Researcher: The target is a bacterial DUF6883 domain-containing protein, possibly just one domain of it, and the binder is an antibody Fv.

Target: MRLPHAGGAYVPRGKVKGYLLSLSHPLGRSKARFFRGIGFDEQDAELLETELLRLAREGTVVERIPGDYGTKYIVRGGINTPAGERVSVTTVWLIETGQVRPRLVTAYPGEGSKGVE

Starting design: VH: DVQLQESGPSLVKPSQTLSLTCSVTGDSITSNGWSWIRKFPGNRLEYMGYVTILGIARYNPSLKSRISITRDTSKNQYYLDLNSVTTEDTATYYCANGNLRYWGQGTLVTVSA VL: DIVLTQSPATLSVTPGNSVSLSCRASQSVGSRLHWYQQKSHESPRLLIKFASTLQSGIPSRFSGSGSGTDFTLSINSVETEDFGMYFCQQSSQQPLTFGGGTKLEIK

Predicted starting complex, target first:
């Protein structure tokens, strides 16, 4: 039900500024449109990271996906936007084989939050 | 540095639309979120709403049916429209950036017959 | 709506003395509580973000503390330039709300 070792979860360097909030990143652009659309601008990178780490600790594992290089956990929960709105977000965390700390892979709109298509 | 300047009428009649412009210099309006706040006589502040860097607006629910916040990126301006005003809308109106660090000087709008 | 109650409404102080201004929230706002100063004929100026984070360019005599529902802005050794209005503001829940203010005045 909960992400294993959630207290040790971490966000890789550059994941927020260089991917989740980057409108120029070819693979992250759709996520950046979502997070900026709900009010996270470049000055809010630390706030977004804090909210995603809280989601790792308090969110619900909705899927566990074993693989050759580790196990992915799909964790859904709410984050608080800079303007005090609570928005549903889905996050993907990877615990690599031989590791214990979950690493953020990506994040995107949660169920009920209309994805930015 | 970033500067914000409100402009628009200082007197508006009841039932009309209050329309204000915020001109932003020193930064692109697509690089930040932008807010409108008003201060009533008696020093009460009210957060009216904001627009994100993608142009998505969010409004105080108490104003949702009357308020519109839009922007024109080519002019580096964003706007407040408040419909169907009454004397209760008399206030000093401020524009500000999304984290409320930079504020305009404010403009007093009086709603009076 | 989250109501922020500031006390006292007016605080008279001799320059050089220290003061504390209170802000109480009607429900928990965690640490999402911010402080502003507004002097006569000026726009508000952000002093403290997230309860205790002093903003760049703000004198170190200003500090903030608290979490949840009870917050304090402290000014150590008040200077004549500090007189004016002080507002708290929460960003925990929409709509964003401000406190009613505390007037800091000379006496």
């Amino acid at each position: 039900m909960r992400l294993p070792h959630a207290g040790g979860a971490y966000v890789p360097r550059g994941k927020v500024k260089g991917y989740l909030l980057s409108l120029s990143h070819p693979l992250g652009r759709s996520k950046a449109r979502f997070f900026r659309g709900i009010g996270f601008d470049e000055q809010d990178a630390e706030l977004l990271e804090t909210e995603l780490l809280r989601l790792a600790r308090e969110g619900t594992v909705v899927e566990r996906i074993p693989g050759d290089y580790g196990t992915k956990y799909i964790v859904r929960g709410g984050i608080n936007t800079p303007a005090g709105e609570r928005v549903s977000v889905t996050t993907v965390w990877l615990i690599e084989t031989g590791q214990v700390r979950p690493r953020l892979v990506t994040a995107y709109p949660g169920e009920g939050s209309k994805g930015v298509e | 540095d970033v500067q914000l300047q409100e402009s628009g009428p200082s007197l508006v009649k009841p039932s009309q639309t209050l329309s204000l412009t915020c001109s932003v210099t020193g930064d692109s309006i697509t690089s930040n979120g932008w807010s409108w706040i008003r201060k009533f006589p008696g020093n009460r502040l009210e957060y009216m709403g904001y627009v994100t860097i993608l142009g998505i607006a969010r409004y105080n629910p108490s104003l949702k049916s009357r308020i519109s916040i839009t922007r024109d990126t080519s002019k580096n301006q964003y706007y407040l429209d408040l419909n169907s005003v009454t004397t209760e809308d008399t206030a000093t109106y401020y524009c500000a950036n999304g984290n409320l660090r930079y504020w305009g000087q404010g403009t007093l709008v009086t709603v009076s017959a | 709506d989250i109501v922020l109650t500031q006390s006292p409404a007016t605080l008279s102080v001799t320059p050089g003395n220290s003061v504390s201004l209170s802000c109480r929230a009607s429900q928990s706002v965690g640490s999402r509580l911010h402080w502003y100063q507004q002097k006569s004929h000026e726009s508000p100026r952000l002093l403290i973000k997230f309860a205790s984070t002093l903003q760049s360019g703000i004198p170190s005599r200003f500090s903030g503390s608290g979490s949840g529902t009870d917050f304090t802005l402290s000014i150590n050794s008040v200077e004549t330039e500090d007189f004016g209005m002080y507002f708290c503001q929460q960003s925990s829940q929409q709509p964003l709300t401000f406190g009613g203010g505390t007037k800091l005045e000379i006496k």

Where do they meet?

Modeller: The site spans a helical stretch around target R33 to I38, a nearby acidic surface, and the turn from N80 to E85. Numbering is sequential along each chain. All structures and binding effects here are computed, and none has been tested experimentally. Each mutant is compared with the reference, the best design so far.

Researcher: What does light-chain S91Y do in CDR-L3?

Modeller: It ranks far worse. The serine only grazes target P82, A83 and G84, and the mutant has no reliable pose. There may be too little room for a ring beside this turn.

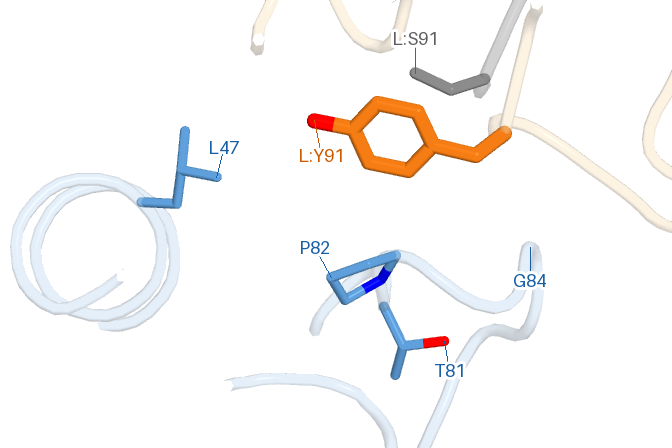
Light-chain S91Y near target L47, T81, P82 and G84, with the old side chain gray, the new orange and the target blue. The close-ups each come from a single predicted structure, whose polar contacts are dashed; only those that persist from model to model count as bonds in the text.

Researcher: And heavy-chain S31G/T52Q, in CDR-H1 and CDR-H2?

Modeller: The pair is predicted to impair binding severely. Heavy-chain S31 has no consistent contact, while T52 rests against target G37. The mutant cannot be placed with confidence, and neither edit can be singled out.

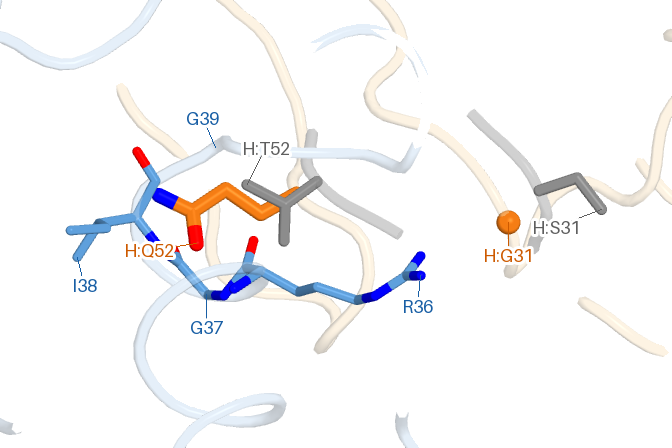
Heavy-chain S31G/T52Q overlaid on the reference pose, with target R36, G37, I38 and G39.

Researcher: What about heavy-chain Y50Q in CDR-H2?

Modeller: It is expected to reduce affinity. Tyrosine lies against target A83, and with glutamine the docking becomes uncertain. A flexible amide probably covers that small methyl group less well than a broad ring.

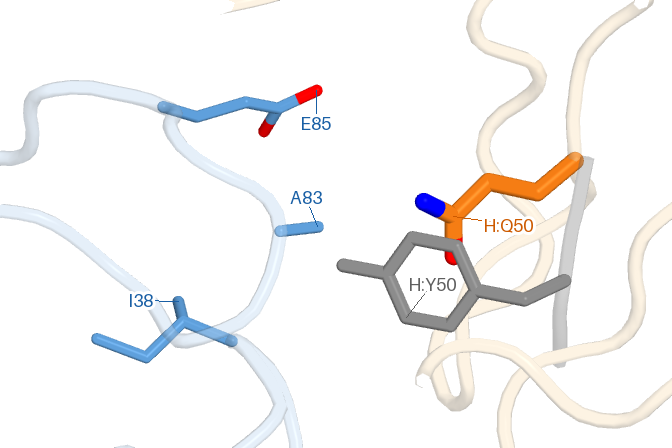
Heavy-chain Y50Q with target I38, A83 and E85.

Researcher: How does heavy-chain S31N/light-chain F50I fare?

Modeller: It ranks worse. Light-chain F50, in CDR-L2, touches target L47, whereas heavy-chain S31 lacks a stable partner. No dependable pose emerges to show which edit matters.

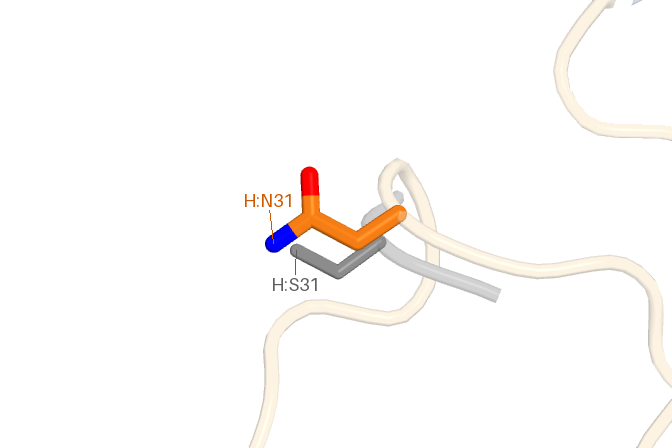
Heavy-chain S31N overlaid on the reference pose, with no target residue close enough to draw.

Researcher: And heavy-chain T52R/light-chain L96I?

Modeller: This mutant is predicted to improve binding and becomes the reference. Where threonine met target G37, arginine lies against I38 and E85 and forms a salt bridge with E85. Light-chain I96, in CDR-L3, keeps leucine's contact with target A83.

The pose also shifts. Heavy-chain I53 leaves target R36 to contact G37, adding a hydrogen bond between backbones. Heavy-chain L54 loses target G37, and heavy-chain N99 moves its hydrogen bond from target Q43 to D41. The new charge pair plausibly helps, but its share is not isolated.

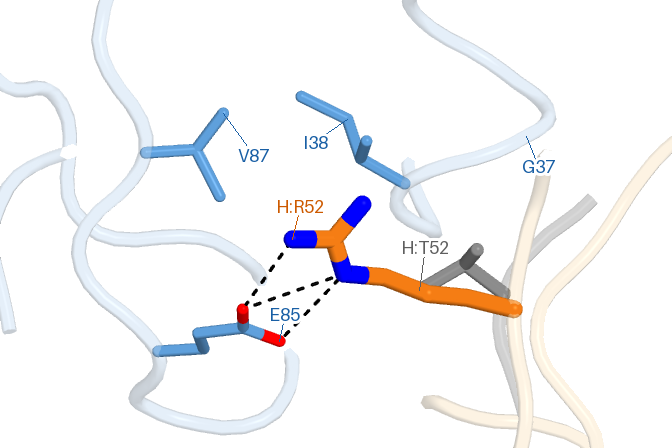
Heavy-chain T52R, with the earlier binder overlaid on the new pose, beside target G37, I38, E85 and V87.

Researcher: What happens with heavy-chain R58V/light-chain Q94D?

Modeller: It is expected to reduce affinity sharply. Heavy-chain R58, in CDR-H2, forms a salt bridge with target E85. Light-chain Q94, in CDR-L3, hydrogen-bonds to the backbone of target A83 and G84 and touches E85. The mutant's placement is unclear, but removing a positive charge and adding a negative one near that glutamate seems unfavorable.

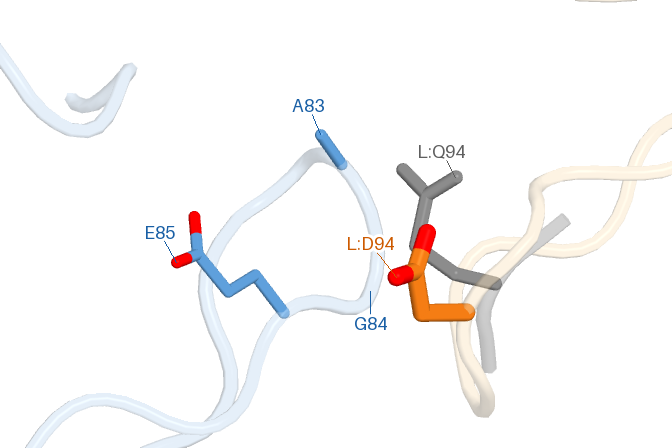
Light-chain Q94D with target A83, G84 and E85.

Researcher: How about heavy-chain T30L/R52K?

Modeller: That ranks worse. Lysine keeps the salt bridge to target E85 but loses arginine's packing against I38 and E85. In CDR-H1, leucine loses threonine's faint contact with target R33 and G37. Charge alone may be insufficient at heavy-chain 52, though either edit could be responsible.

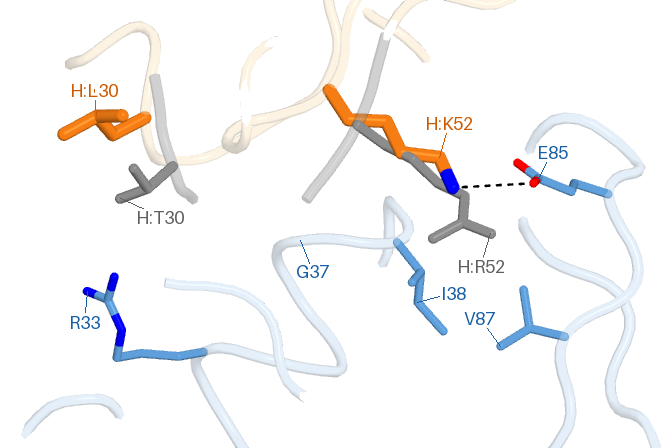
Heavy-chain T30L/R52K with target R33, G37, I38, E85 and V87.

Researcher: And heavy-chain G98P/light-chain R32L, in CDR-H3 and CDR-L1?

Modeller: Together they are predicted to impair binding greatly. The glycine merely brushes target A83, but the arginine pairs with E51, touches L47 and N80, and hydrogen-bonds to the backbone of N80 and T81. No trustworthy pose remains. Leucine cannot supply those polar bonds, and proline might also distort its loop.

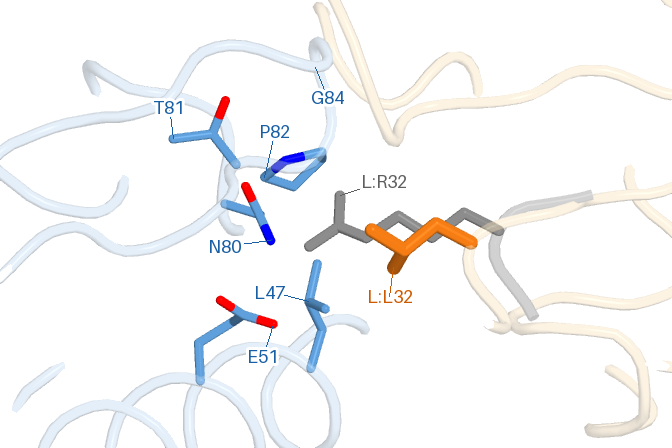
Light-chain R32L with target L47, E51, N80, T81, P82 and G84.

Researcher: What does heavy-chain Y50Q/light-chain F50L give?

Modeller: A mutant that ranks far worse, with no settled pose. In this reference, the tyrosine both covers target A83 and hydrogen-bonds to E85, while the phenylalanine meets L47. Heavy-chain Y50Q probably contributes, given its result alone, but the changed reference prevents assigning the larger drop to leucine.

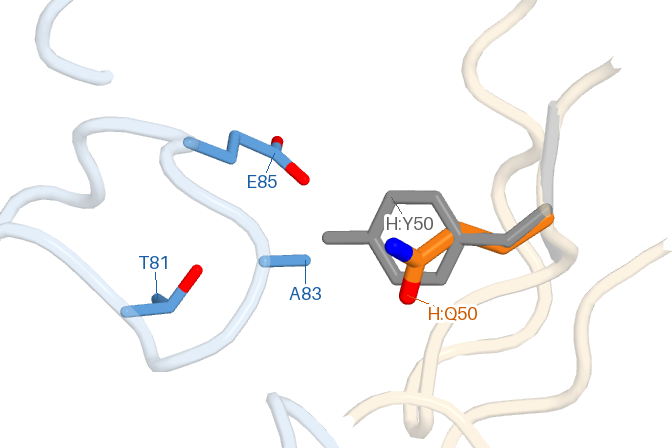
Heavy-chain Y50Q overlaid on the reference pose, with target T81, A83 and E85.

Researcher: What about heavy-chain I53Y in CDR-H2?

Modeller: It is expected to enhance affinity and is carried forward. Tyrosine preserves the packing and backbone hydrogen bond with target G37 and also reaches R33 and F34. Its ring likely covers more of the helix than isoleucine can.

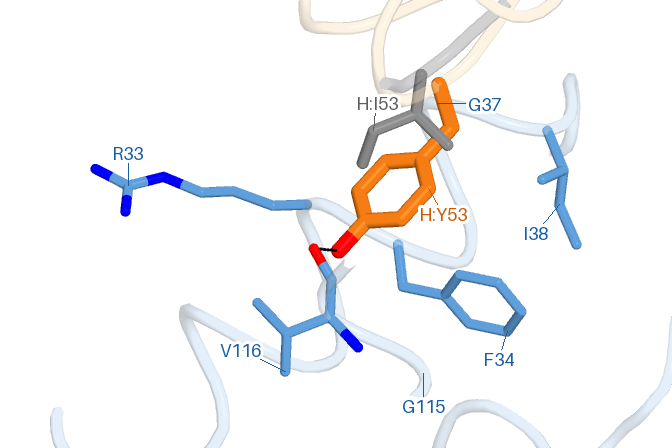
Heavy-chain I53Y with target R33, F34, G37, I38, G115 and V116.

Researcher: And heavy-chain N32R in CDR-H1?

Modeller: It ranks worse. Asparagine skims target R36, G37 and G39. Arginine gains a salt bridge to target D41 but sits close to R36, so repulsion may outweigh the gain.

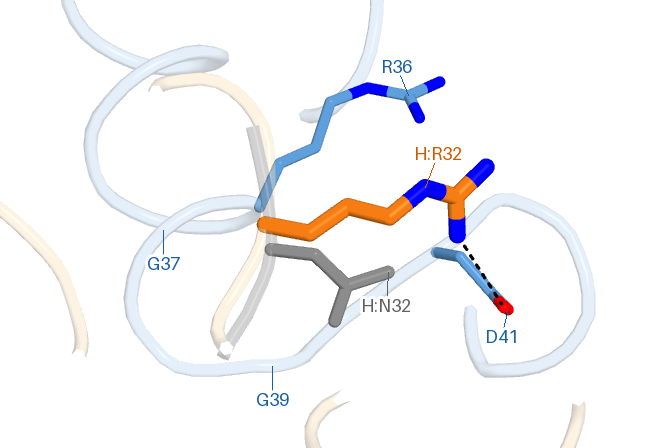
Heavy-chain N32R with target R36, G37, G39 and D41.

Researcher: How does light-chain I96W do?

Modeller: Tryptophan is predicted to impair binding severely. Isoleucine sits against target A83, and the mutant finds no convincing pose. Since leucine and isoleucine both make that contact, the double ring is probably too bulky.

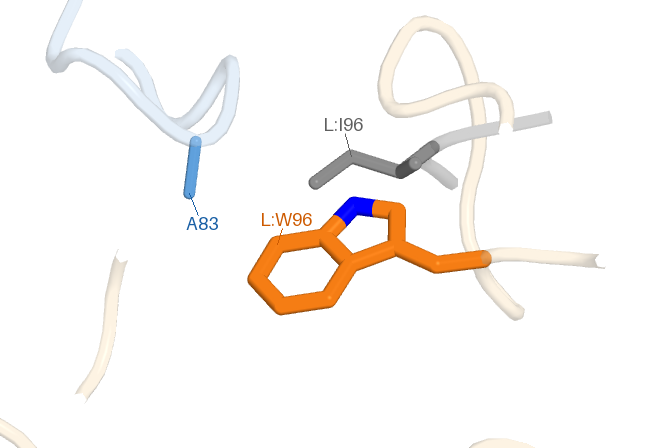
Light-chain I96W with target A83.

Researcher: What about heavy-chain N32E/N99W?

Modeller: The pair ranks far worse. In CDR-H3, N99 hydrogen-bonds to target D41 and D44; tryptophan keeps only the D44 bond and adds packing against P82. Heavy-chain E32 makes just glancing contact with target R36 and G37. Light-chain S91 gains target A83, while light-chain R32 loses target L47. The lost hydrogen bond or the added acid near an acidic surface could each be costly.

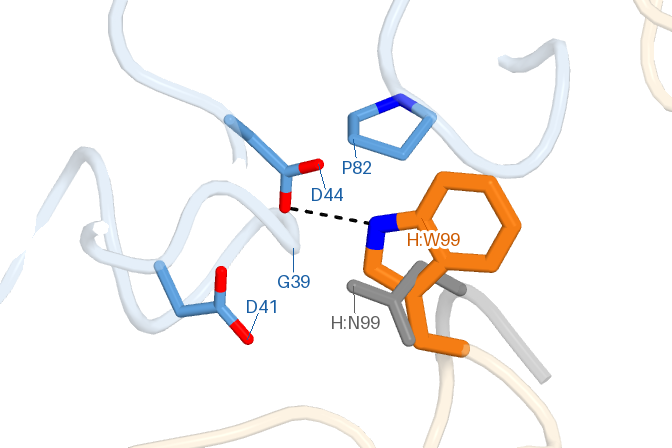
Heavy-chain N99W with target G39, D41, D44 and P82.

Researcher: And heavy-chain L54S/light-chain Q94M?

Modeller: This is expected to reduce affinity greatly. The CDR-H2 leucine has no persistent contact, while the glutamine holds the target's A83 to E85 turn. The mutant's pose is unresolved. Methionine lacks glutamine's hydrogen-bonding amide, which may matter, but the two edits cannot be separated here.

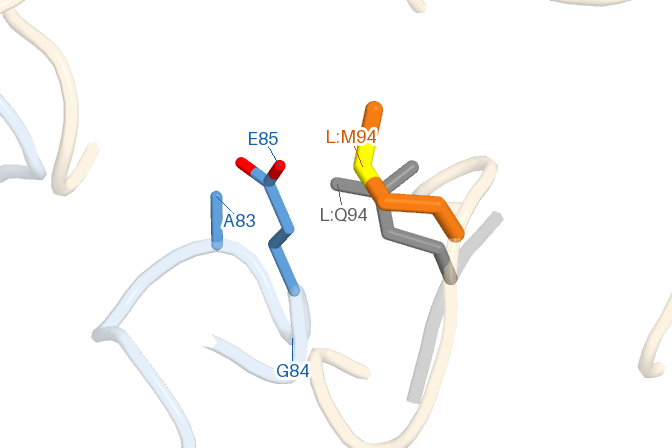
Light-chain Q94M with target A83, G84 and E85.

Researcher: What does heavy-chain L54S do alone?

Modeller: It also ranks far worse. Serine scarcely reaches target E117, and the local contacts do not explain the drop. Elsewhere, heavy-chain Y50 loses its packing with target A83, which light-chain S91 now touches, and light-chain Q94 loses its bond to target G84 and its packing with E85. Leucine may therefore support the pose indirectly, and the preceding result cannot be pinned on methionine.

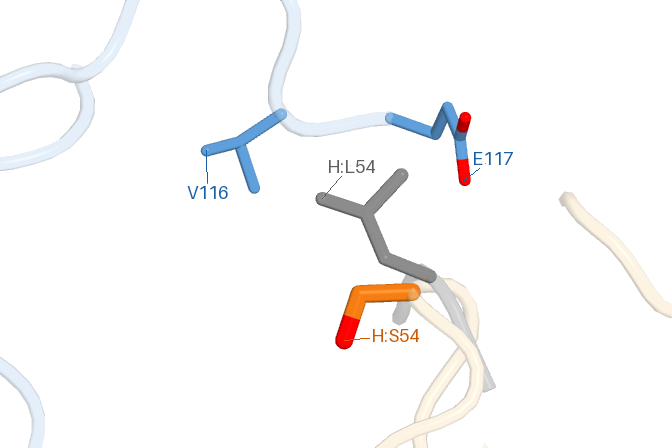
Heavy-chain L54S with target V116 and E117.

Researcher: How about heavy-chain Y53F/light-chain F50V?

Modeller: It is predicted to improve binding, and both edits enter the reference. Heavy-chain F53 keeps tyrosine's contacts and adds target E117, while light-chain V50 gives up target L47. Heavy-chain T30 now meets target E117, and heavy-chain L54 touches target G115 and makes a backbone hydrogen bond to E117. Engaging the target's tail may explain the gain, though neither edit earns the credit alone.

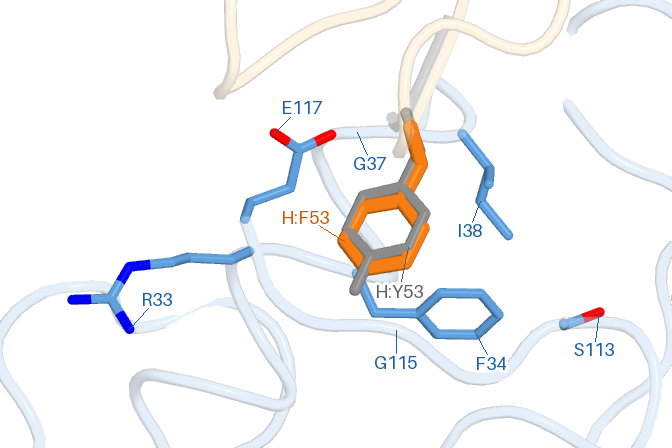
Heavy-chain Y53F with target R33, F34, G37, I38, S113, G115 and E117.

Researcher: And heavy-chain R58D/light-chain Q94N?

Modeller: Those edits are expected to reduce affinity sharply, and they leave no credible pose. Aspartate replaces a salt-bridge partner of target E85 with a like charge, and asparagine may be too short to reach the A83 backbone as glutamine does. Either could account for the result.

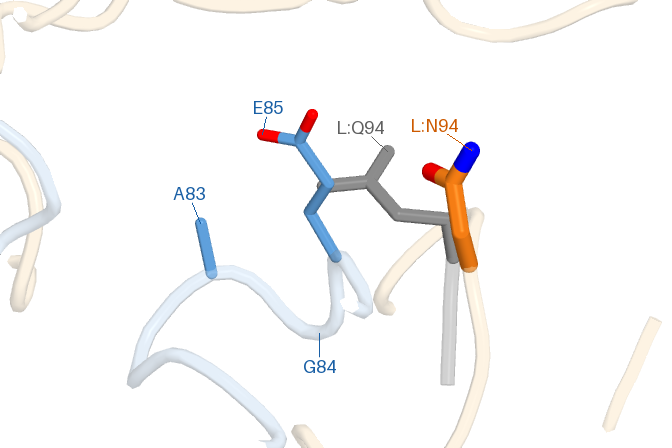
Light-chain Q94N with target A83, G84 and E85.

Researcher: Which design is best overall?

Modeller: The one with heavy-chain T52R/I53F and light-chain F50V/L96I. It ranks far better than the start, and its interface is predicted with confidence.

Final design: VH: DVQLQESGPSLVKPSQTLSLTCSVTGDSITSNGWSWIRKFPGNRLEYMGYVRFLGIARYNPSLKSRISITRDTSKNQYYLDLNSVTTEDTATYYCANGNLRYWGQGTLVTVSA VL: DIVLTQSPATLSVTPGNSVSLSCRASQSVGSRLHWYQQKSHESPRLLIKVASTLQSGIPSRFSGSGSGTDFTLSINSVETEDFGMYFCQQSSQQPITFGGGTKLEIK

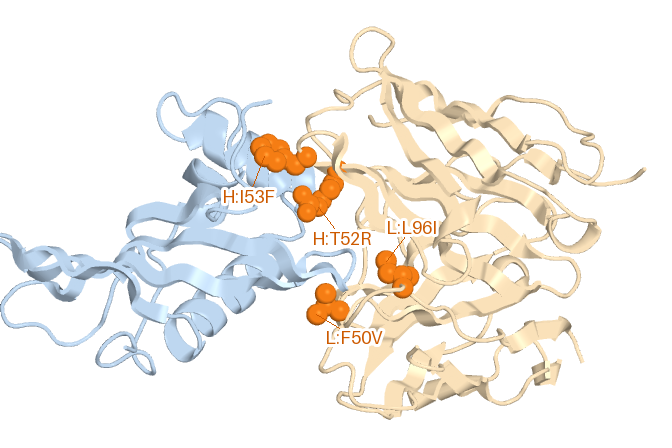
The final complex, with the target pale blue, the binder pale orange and side chains that differ from the start as orange spheres.

Researcher: What does this target want from a binder?

Modeller: The predictions favor arginines facing its acids: heavy-chain R52 and R58 at target E85, and light-chain R32 at target E51. Heavy-chain R101 also pairs with target D41 and D44, and heavy-chain R71 with target E117, though no mutant probes either arginine.

Around target A83, they favor tyrosine at heavy-chain 50, a small residue at light-chain 91, a medium aliphatic one at light-chain 96 and, judging only from paired edits, glutamine at light-chain 94. On the heavy chain, they favor an aromatic ring at 53 against the helix, leucine at 54 beside the tail, and probably asparagine at 99 by the aspartates. The ring at light-chain 50 appears dispensable.

They argue against bulky rings at light-chain 91 and 96, acids near target E85, arginine beside target R36, and serine at heavy-chain 54, where leucine seems to matter even without a direct contact.